# Substitutions in a nanobody designed against ribonuclease P protein component 4

The target is ribonuclease P protein component 4 from Methanocella.

Target sequence: MKGKSKKGRDQRSFNVDLANQRIERLFEMAAEVYPERPDLADRYVDIARRISMRHRVSIPRELKRNVCKDCYAYLRPGSNARVRADGHNVVITCLKCGGVRRYPYK

Starting nanobody, numbered sequentially along the chain: EVQLVESGGGLVEAGGSLRLSCVASGLTGDNSSMAWFRQVPGQEREFVSHISYSGRFIYYADSVKGRFTISRDNAKNAMYLQMNELKPDDTAVYYCAANLGPGFFASLAKRLDFWGQGTQVTVSS

All structures and effects described here are computed predictions, not measurements, and real binding may differ.

1. Compared with the starting sequence, the binder carrying F105G and L112P in CDR3 shows a large loss of predicted affinity. F105 originally lies against target R65, N66, P77 and I92, and L112 against target Y105, but the variant has no reliable docked pose. Glycine removes the ring and proline constrains the backbone, so either could be responsible.

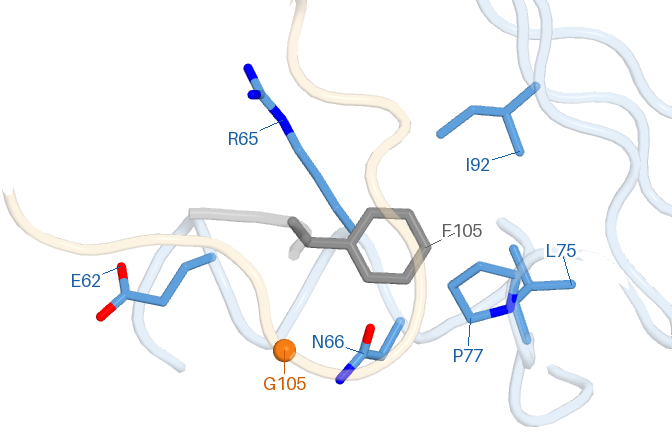
F105G overlaid on the parent pose near target R65, N66, P77 and I92, with the old side chain gray, the new residue orange and target residues blue. These views use one predicted model apiece and draw its polar contacts as dashes; the text goes by what most predictions agree on, which may be fewer bonds.

2. The complex bearing L108R and L112I in CDR3 is predicted to be much looser than the parent complex. The two leucines contact target V90 and Y105, respectively, and without them the model cannot place the binder confidently. A charge beside valine and a branch near the backbone are both plausible liabilities.

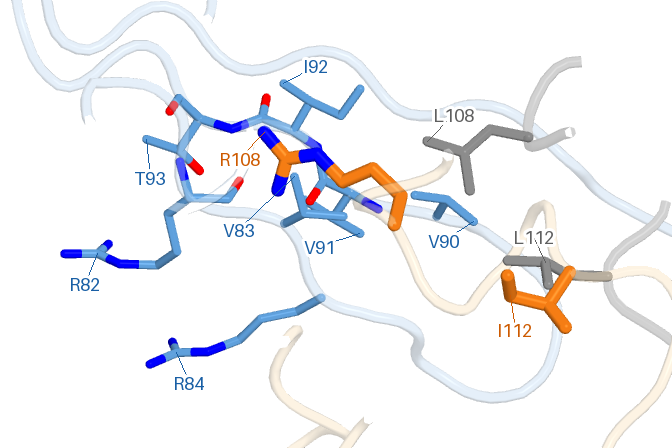
L108R and L112I overlaid on the parent pose near target V83, V90 and I92.

3. Checked in silico, Y59N in CDR2 with F105Y in CDR3 looks like a major downgrade. Binder Y59 rests on target R76 and P77, and F105 also meets P77, but no convincing pose survives the change. Asparagine gives up an aromatic face while tyrosine adds a hydroxyl, and their effects cannot be separated.

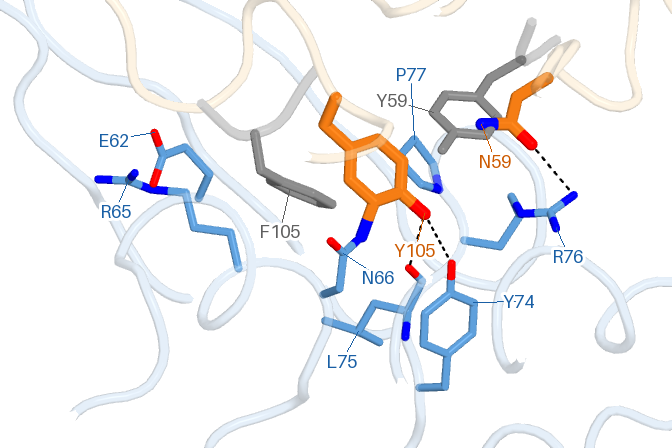
Y59N and F105Y with target R65, N66, R76 and P77.

4. Relative to the parent sequence, the binder carrying L112F alone shows a large drop in predicted affinity. Leucine lies against target Y105, whereas the phenylalanine variant has no dependable pose. Both side chains are hydrophobic, which suggests that shape matters here.

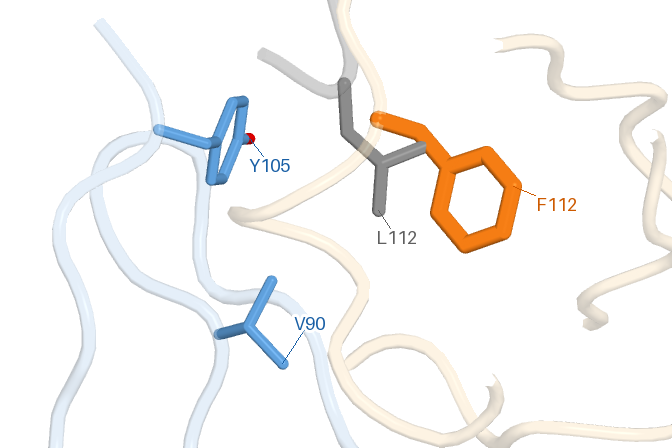
L112F overlaid on the parent pose beside target V90 and Y105.

5. The complex bearing F57W in CDR2 is predicted to be much tighter than the parent complex. Phenylalanine makes no persistent contact, but tryptophan reaches target E28, A31 and E32. Neighboring binder R56 gains a salt bridge to E32, although it also approaches the positive target R25. The larger indole probably spans a gap to this helical surface. F57W joins the parent sequence.

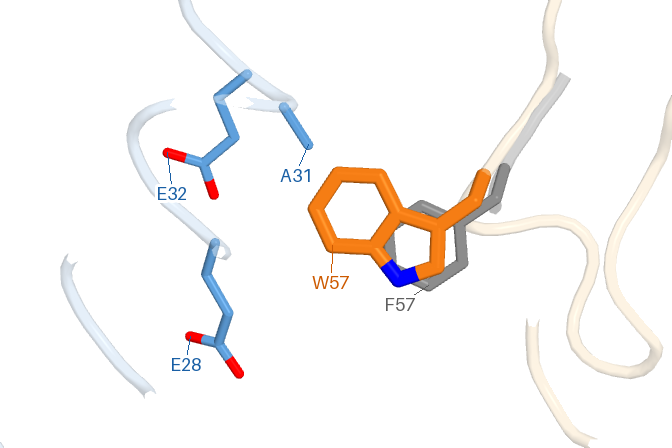
F57W with target E28, A31 and E32.

6. In silico, Y59H in CDR2 with R111P in CDR3 looks like a substantial downgrade. Histidine keeps the tyrosine's contacts with target R76 and P77, and proline sits more fully against target Y105 than arginine does. The contacts therefore do not explain the loss, though a smaller ring or a constrained loop might.

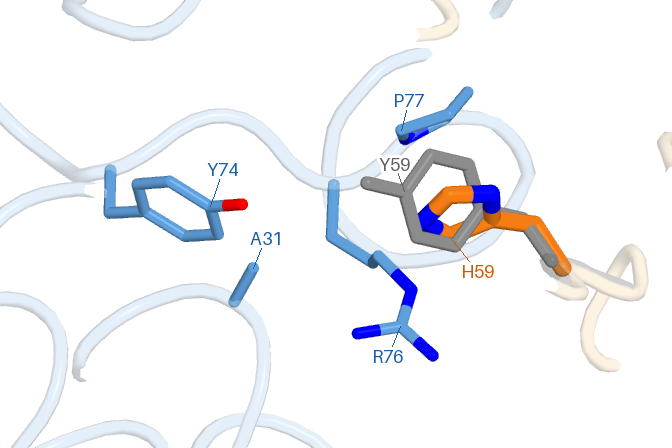
Y59H with target Y74, R76 and P77.

7. Against the parent sequence, the binder carrying L108I in CDR3 shows essentially no change in predicted affinity. Leucine contacts target V90 and Y103, while isoleucine keeps only V90, and framework W115 loses contact with target Y105. Those lost contacts apparently contribute little. The parent retains leucine.

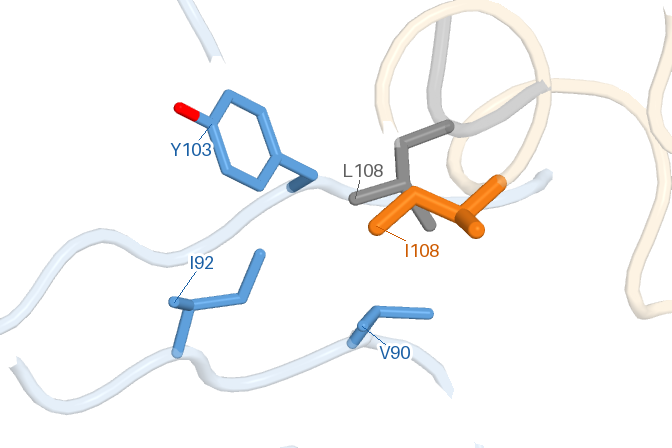
L108I with target V90, I92 and Y103.

8. The complex bearing L112V is expected to be far looser than the parent complex. L112 now only grazes target Y105, yet the valine variant cannot be docked with confidence, so direct contact hardly accounts for the effect. Since both larger and smaller hydrophobic residues fail, leucine may be supporting the conformation of CDR3.

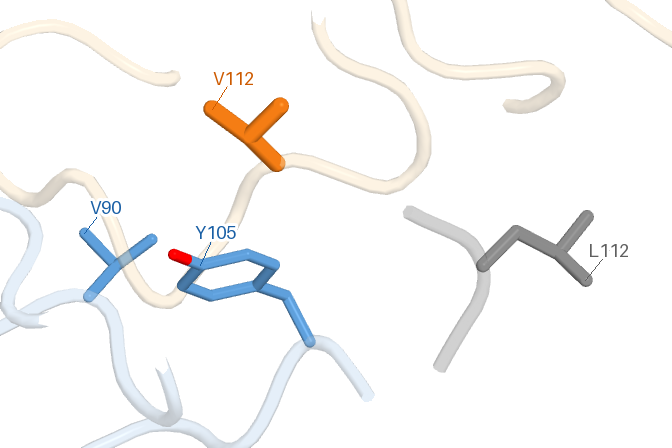
L112V overlaid on the parent pose beside target V90 and Y105.

9. Modelled together, P102G and L108Y in CDR3 look like an upgrade, and the binder shifts its pose. Position 108 leaves target V90 and Y103 to brush R61, as does G102, where proline had no lasting contact. In CDR2, W57 trades target A31 for F27 and L63, while R56 switches its salt bridge from E32 to E24 and moves clear of R25. A more flexible loop may let CDR2 settle against more hydrophobic surface, but neither substitution can be credited alone. Both are carried forward.

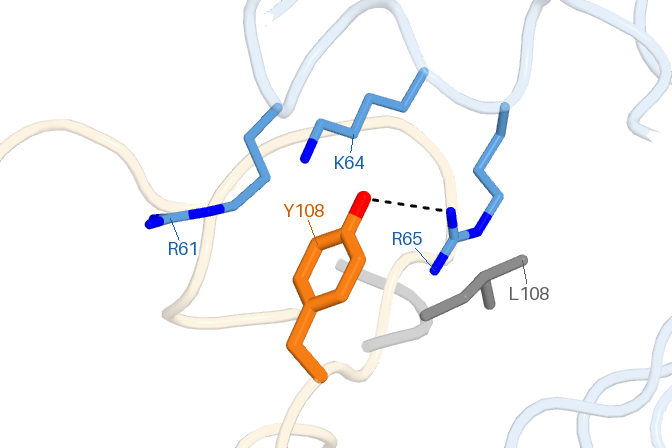
L108Y near target R61, K64 and R65, with the previous binder overlaid on the new pose.

10. Compared with the parent sequence, the binder carrying A106D in CDR3 has about the same predicted affinity. Alanine lightly touches target R65, whereas aspartate forms a salt bridge with R61, and binder S107 gains contact with target Y103. The cost of desolvating the charges may cancel the benefit of pairing them. Alanine stays.

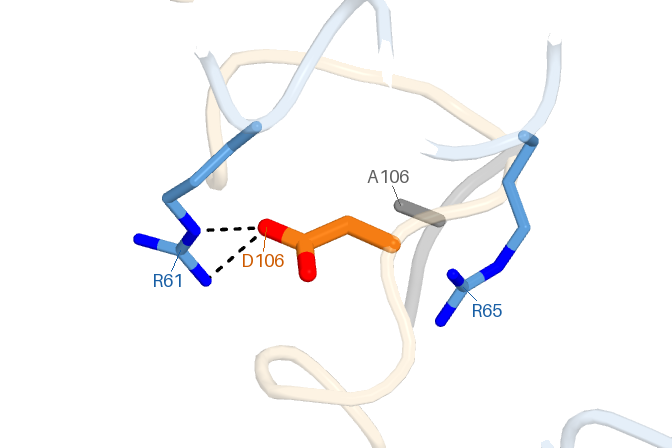
A106D with target R61 and R65.

11. The complex bearing K110S in CDR3 is likely no different from the parent complex. Lysine has no consistent partner, and serine only skims target P104, Y105 and K106, while framework F37 loses contact with target A85. Position 110 seems peripheral, and the substitution is not kept.

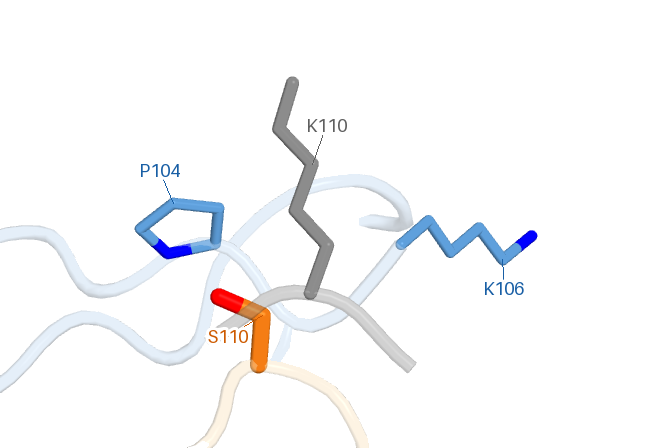
K110S with target P104 and K106.

12. Checked in silico, Y59Q in CDR2 looks like a severe downgrade. In the current parent, tyrosine hydrogen bonds to target N66 as well as lying on R76 and P77. The glutamine variant gives no trustworthy pose, suggesting that hydrogen bonding capacity cannot make up for the missing ring.

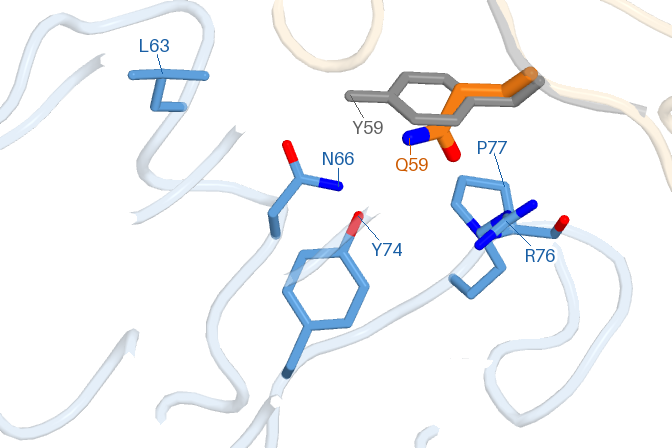
Y59Q with target N66, R76 and P77.

13. Relative to the parent sequence, the binder carrying Y59L shows a large loss of predicted affinity. Again the model finds no confident arrangement to replace the tyrosine's contacts with target N66, R76 and P77. Leucine is hydrophobic but has neither a flat face nor a hydroxyl, and the site probably uses both.

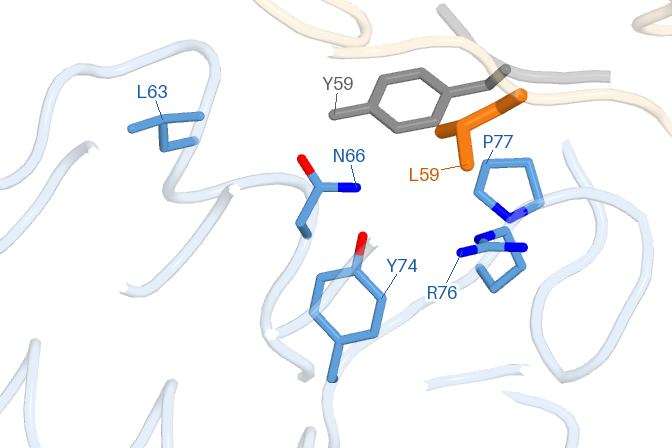
Y59L with target N66, R76 and P77.

14. The complex bearing G103S and F104L in CDR3 is predicted to be much looser than the parent complex. Glycine grazes target R61 and E62, and serine retains only E62. The light contacts of F104 with target E62 and V83 disappear, as does that of framework F37 with target A85. These losses seem small for such an effect, so either substitution may be disturbing the loop's shape.

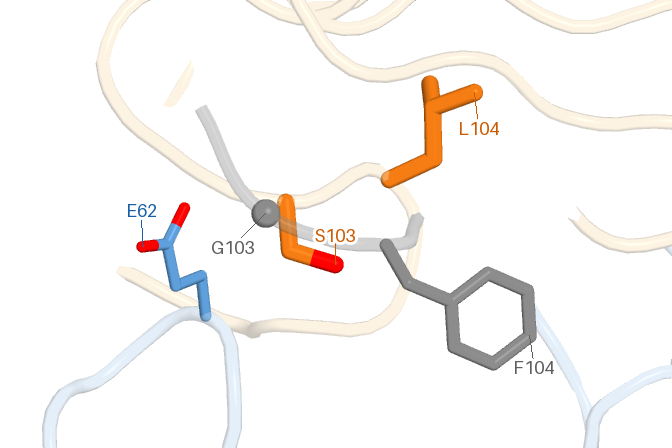
G103S and F104L near target E62, with the previous binder overlaid on the new pose.

15. In silico, G102E in CDR3 looks like a downgrade. Glycine just reaches target R61, but glutamate finds no stable partner and makes no salt bridge with that arginine. The loop may need glycine's backbone freedom here.

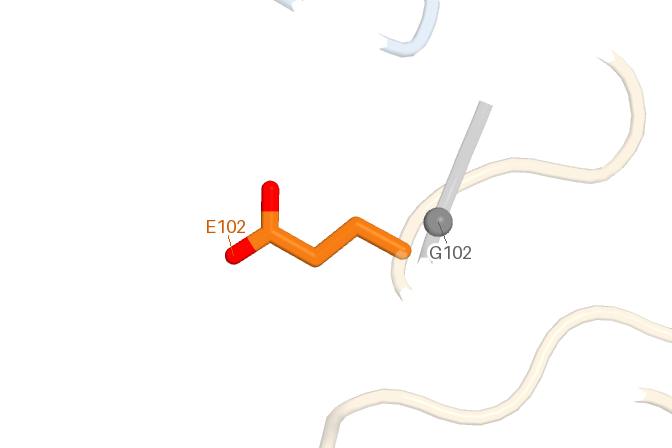
G102E, with no target residue close enough to be drawn.

16. Compared with the parent sequence, the binder carrying D113L in CDR3 shows a gain in predicted affinity. Both aspartate and leucine lie against target Y105, and framework F37 loses contact with target A85. The benefit probably comes from setting a nonpolar side chain against the aromatic ring in place of a carboxylate that prefers water. D113L enters the parent sequence.

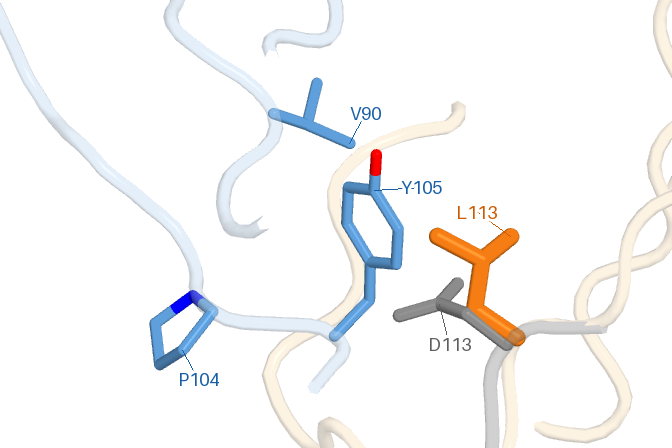
D113L with target V90, P104 and Y105.

17. The complex bearing both A106D and K110S is expected to be about as tight as the new parent complex. Position 106 exchanges contact with target Y103 for a salt bridge to R61, and binder S107 takes over Y103. S110 hydrogen bonds to the backbone of target P104, in a stretch that lysine only brushes. The new polar interactions may merely replace those with water, and neither substitution is kept.

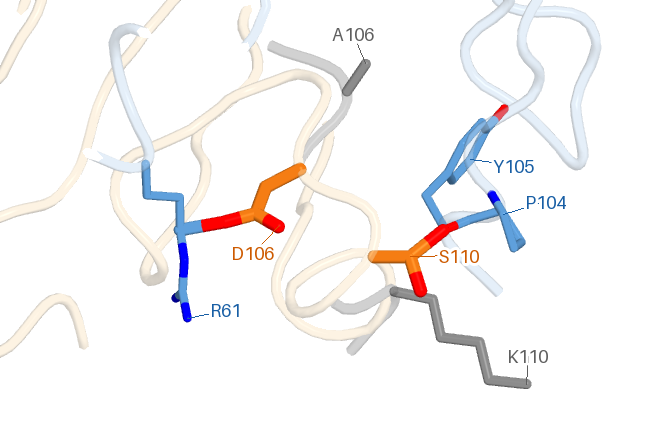
A106D and K110S near target R61, P104 and Y105, with the previous binder overlaid on the new pose.

18. Modelled alone on this parent, K110S looks like a wash. Serine sits against target Y105 and K106, where lysine makes only glancing contact. Closer contact at this end of the target apparently adds little, and lysine stays.

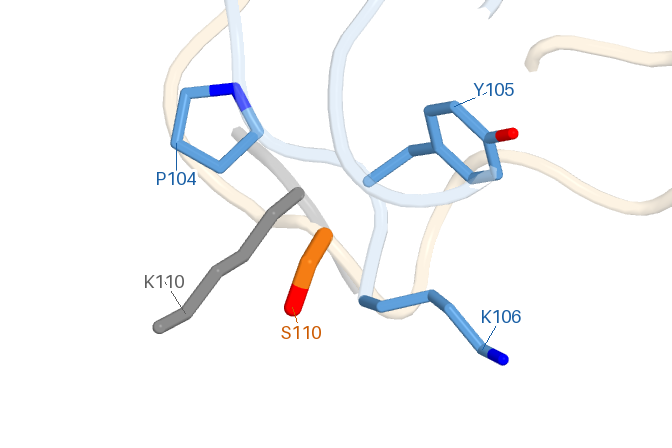
K110S with target P104, Y105 and K106.

19. Against the parent sequence, the binder carrying Y59R shows a loss of predicted affinity. Arginine keeps the hydrogen bond to target N66 and the contact with P77, and adds a salt bridge and a hydrogen bond to the backbone at target E62. However, it gives up target R76, while binder W57 loses its hydrogen bond to E62 and binder F47 its contact with target G78. The new bonds, and smaller gains elsewhere, apparently fail to compensate for the tyrosine ring. Y59 is retained.

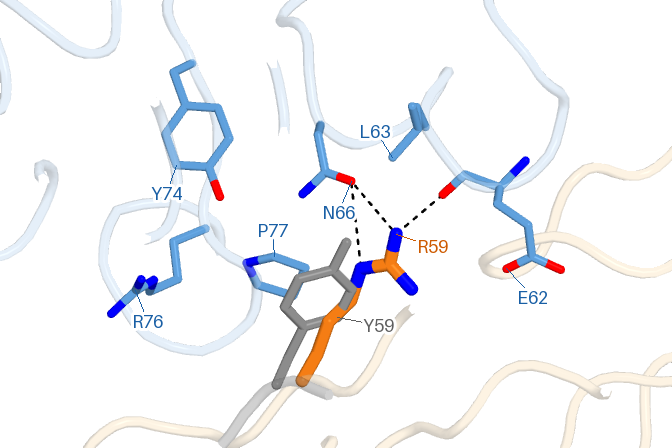
Y59R with target E62, N66, R76 and P77.

The best design combines F57W, P102G, L108Y and D113L. It has a confidently modelled interface and is predicted to bind far better than the starting nanobody.

Final sequence: EVQLVESGGGLVEAGGSLRLSCVASGLTGDNSSMAWFRQVPGQEREFVSHISYSGRWIYYADSVKGRFTISRDNAKNAMYLQMNELKPDDTAVYYCAANLGGGFFASYAKRLLFWGQGTQVTVSS

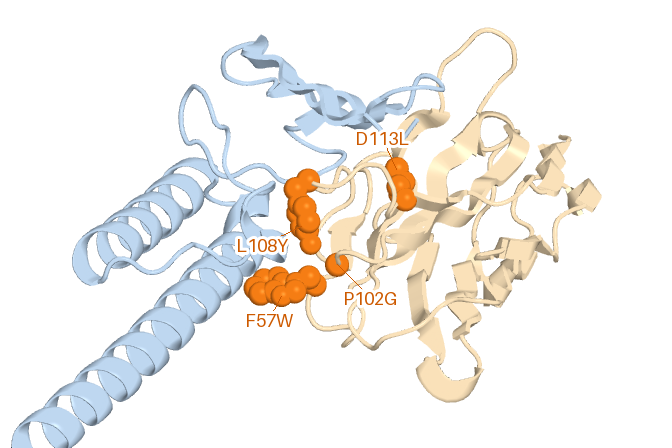
The final complex, with the target pale blue, the binder pale orange and the side chains that differ from the start as orange spheres.

For this target, the predictions favor a binder whose framework makes backbone hydrogen bonds, from R45, F47 and D62 to target A85, V83 and G78, respectively. Framework F37, F47 and W115 add aromatic packing around them. None of these positions was varied, so their importance is inferred from the structure.

In CDR2, the predictions favor tryptophan at 57, against target F27, E28, E62 and L63, with R56 beside it pairing with target E24 and E28. Position 59 needs tyrosine, which covers target R76 and P77 and hydrogen bonds to N66.

In CDR3, the favored arrangement has nonpolar L113 against target Y105, and flexible G102 together with Y108, which hydrogen bonds to target R61. F104 ends up covering target R65, P77, V83 and I92, much of the surface first occupied by F105.

The predictions argue against replacing Y59, resizing L112 even though it has little contact with the target, or putting glutamate at 102. Changes at 103 to 105 and proline at 111 also warrant caution, although they were tested only in pairs. Extra polar contacts from 106 or 110 bring no predicted gain in affinity, and the clearest benefits from single substitutions come from larger or less polar side chains at 57 and 113.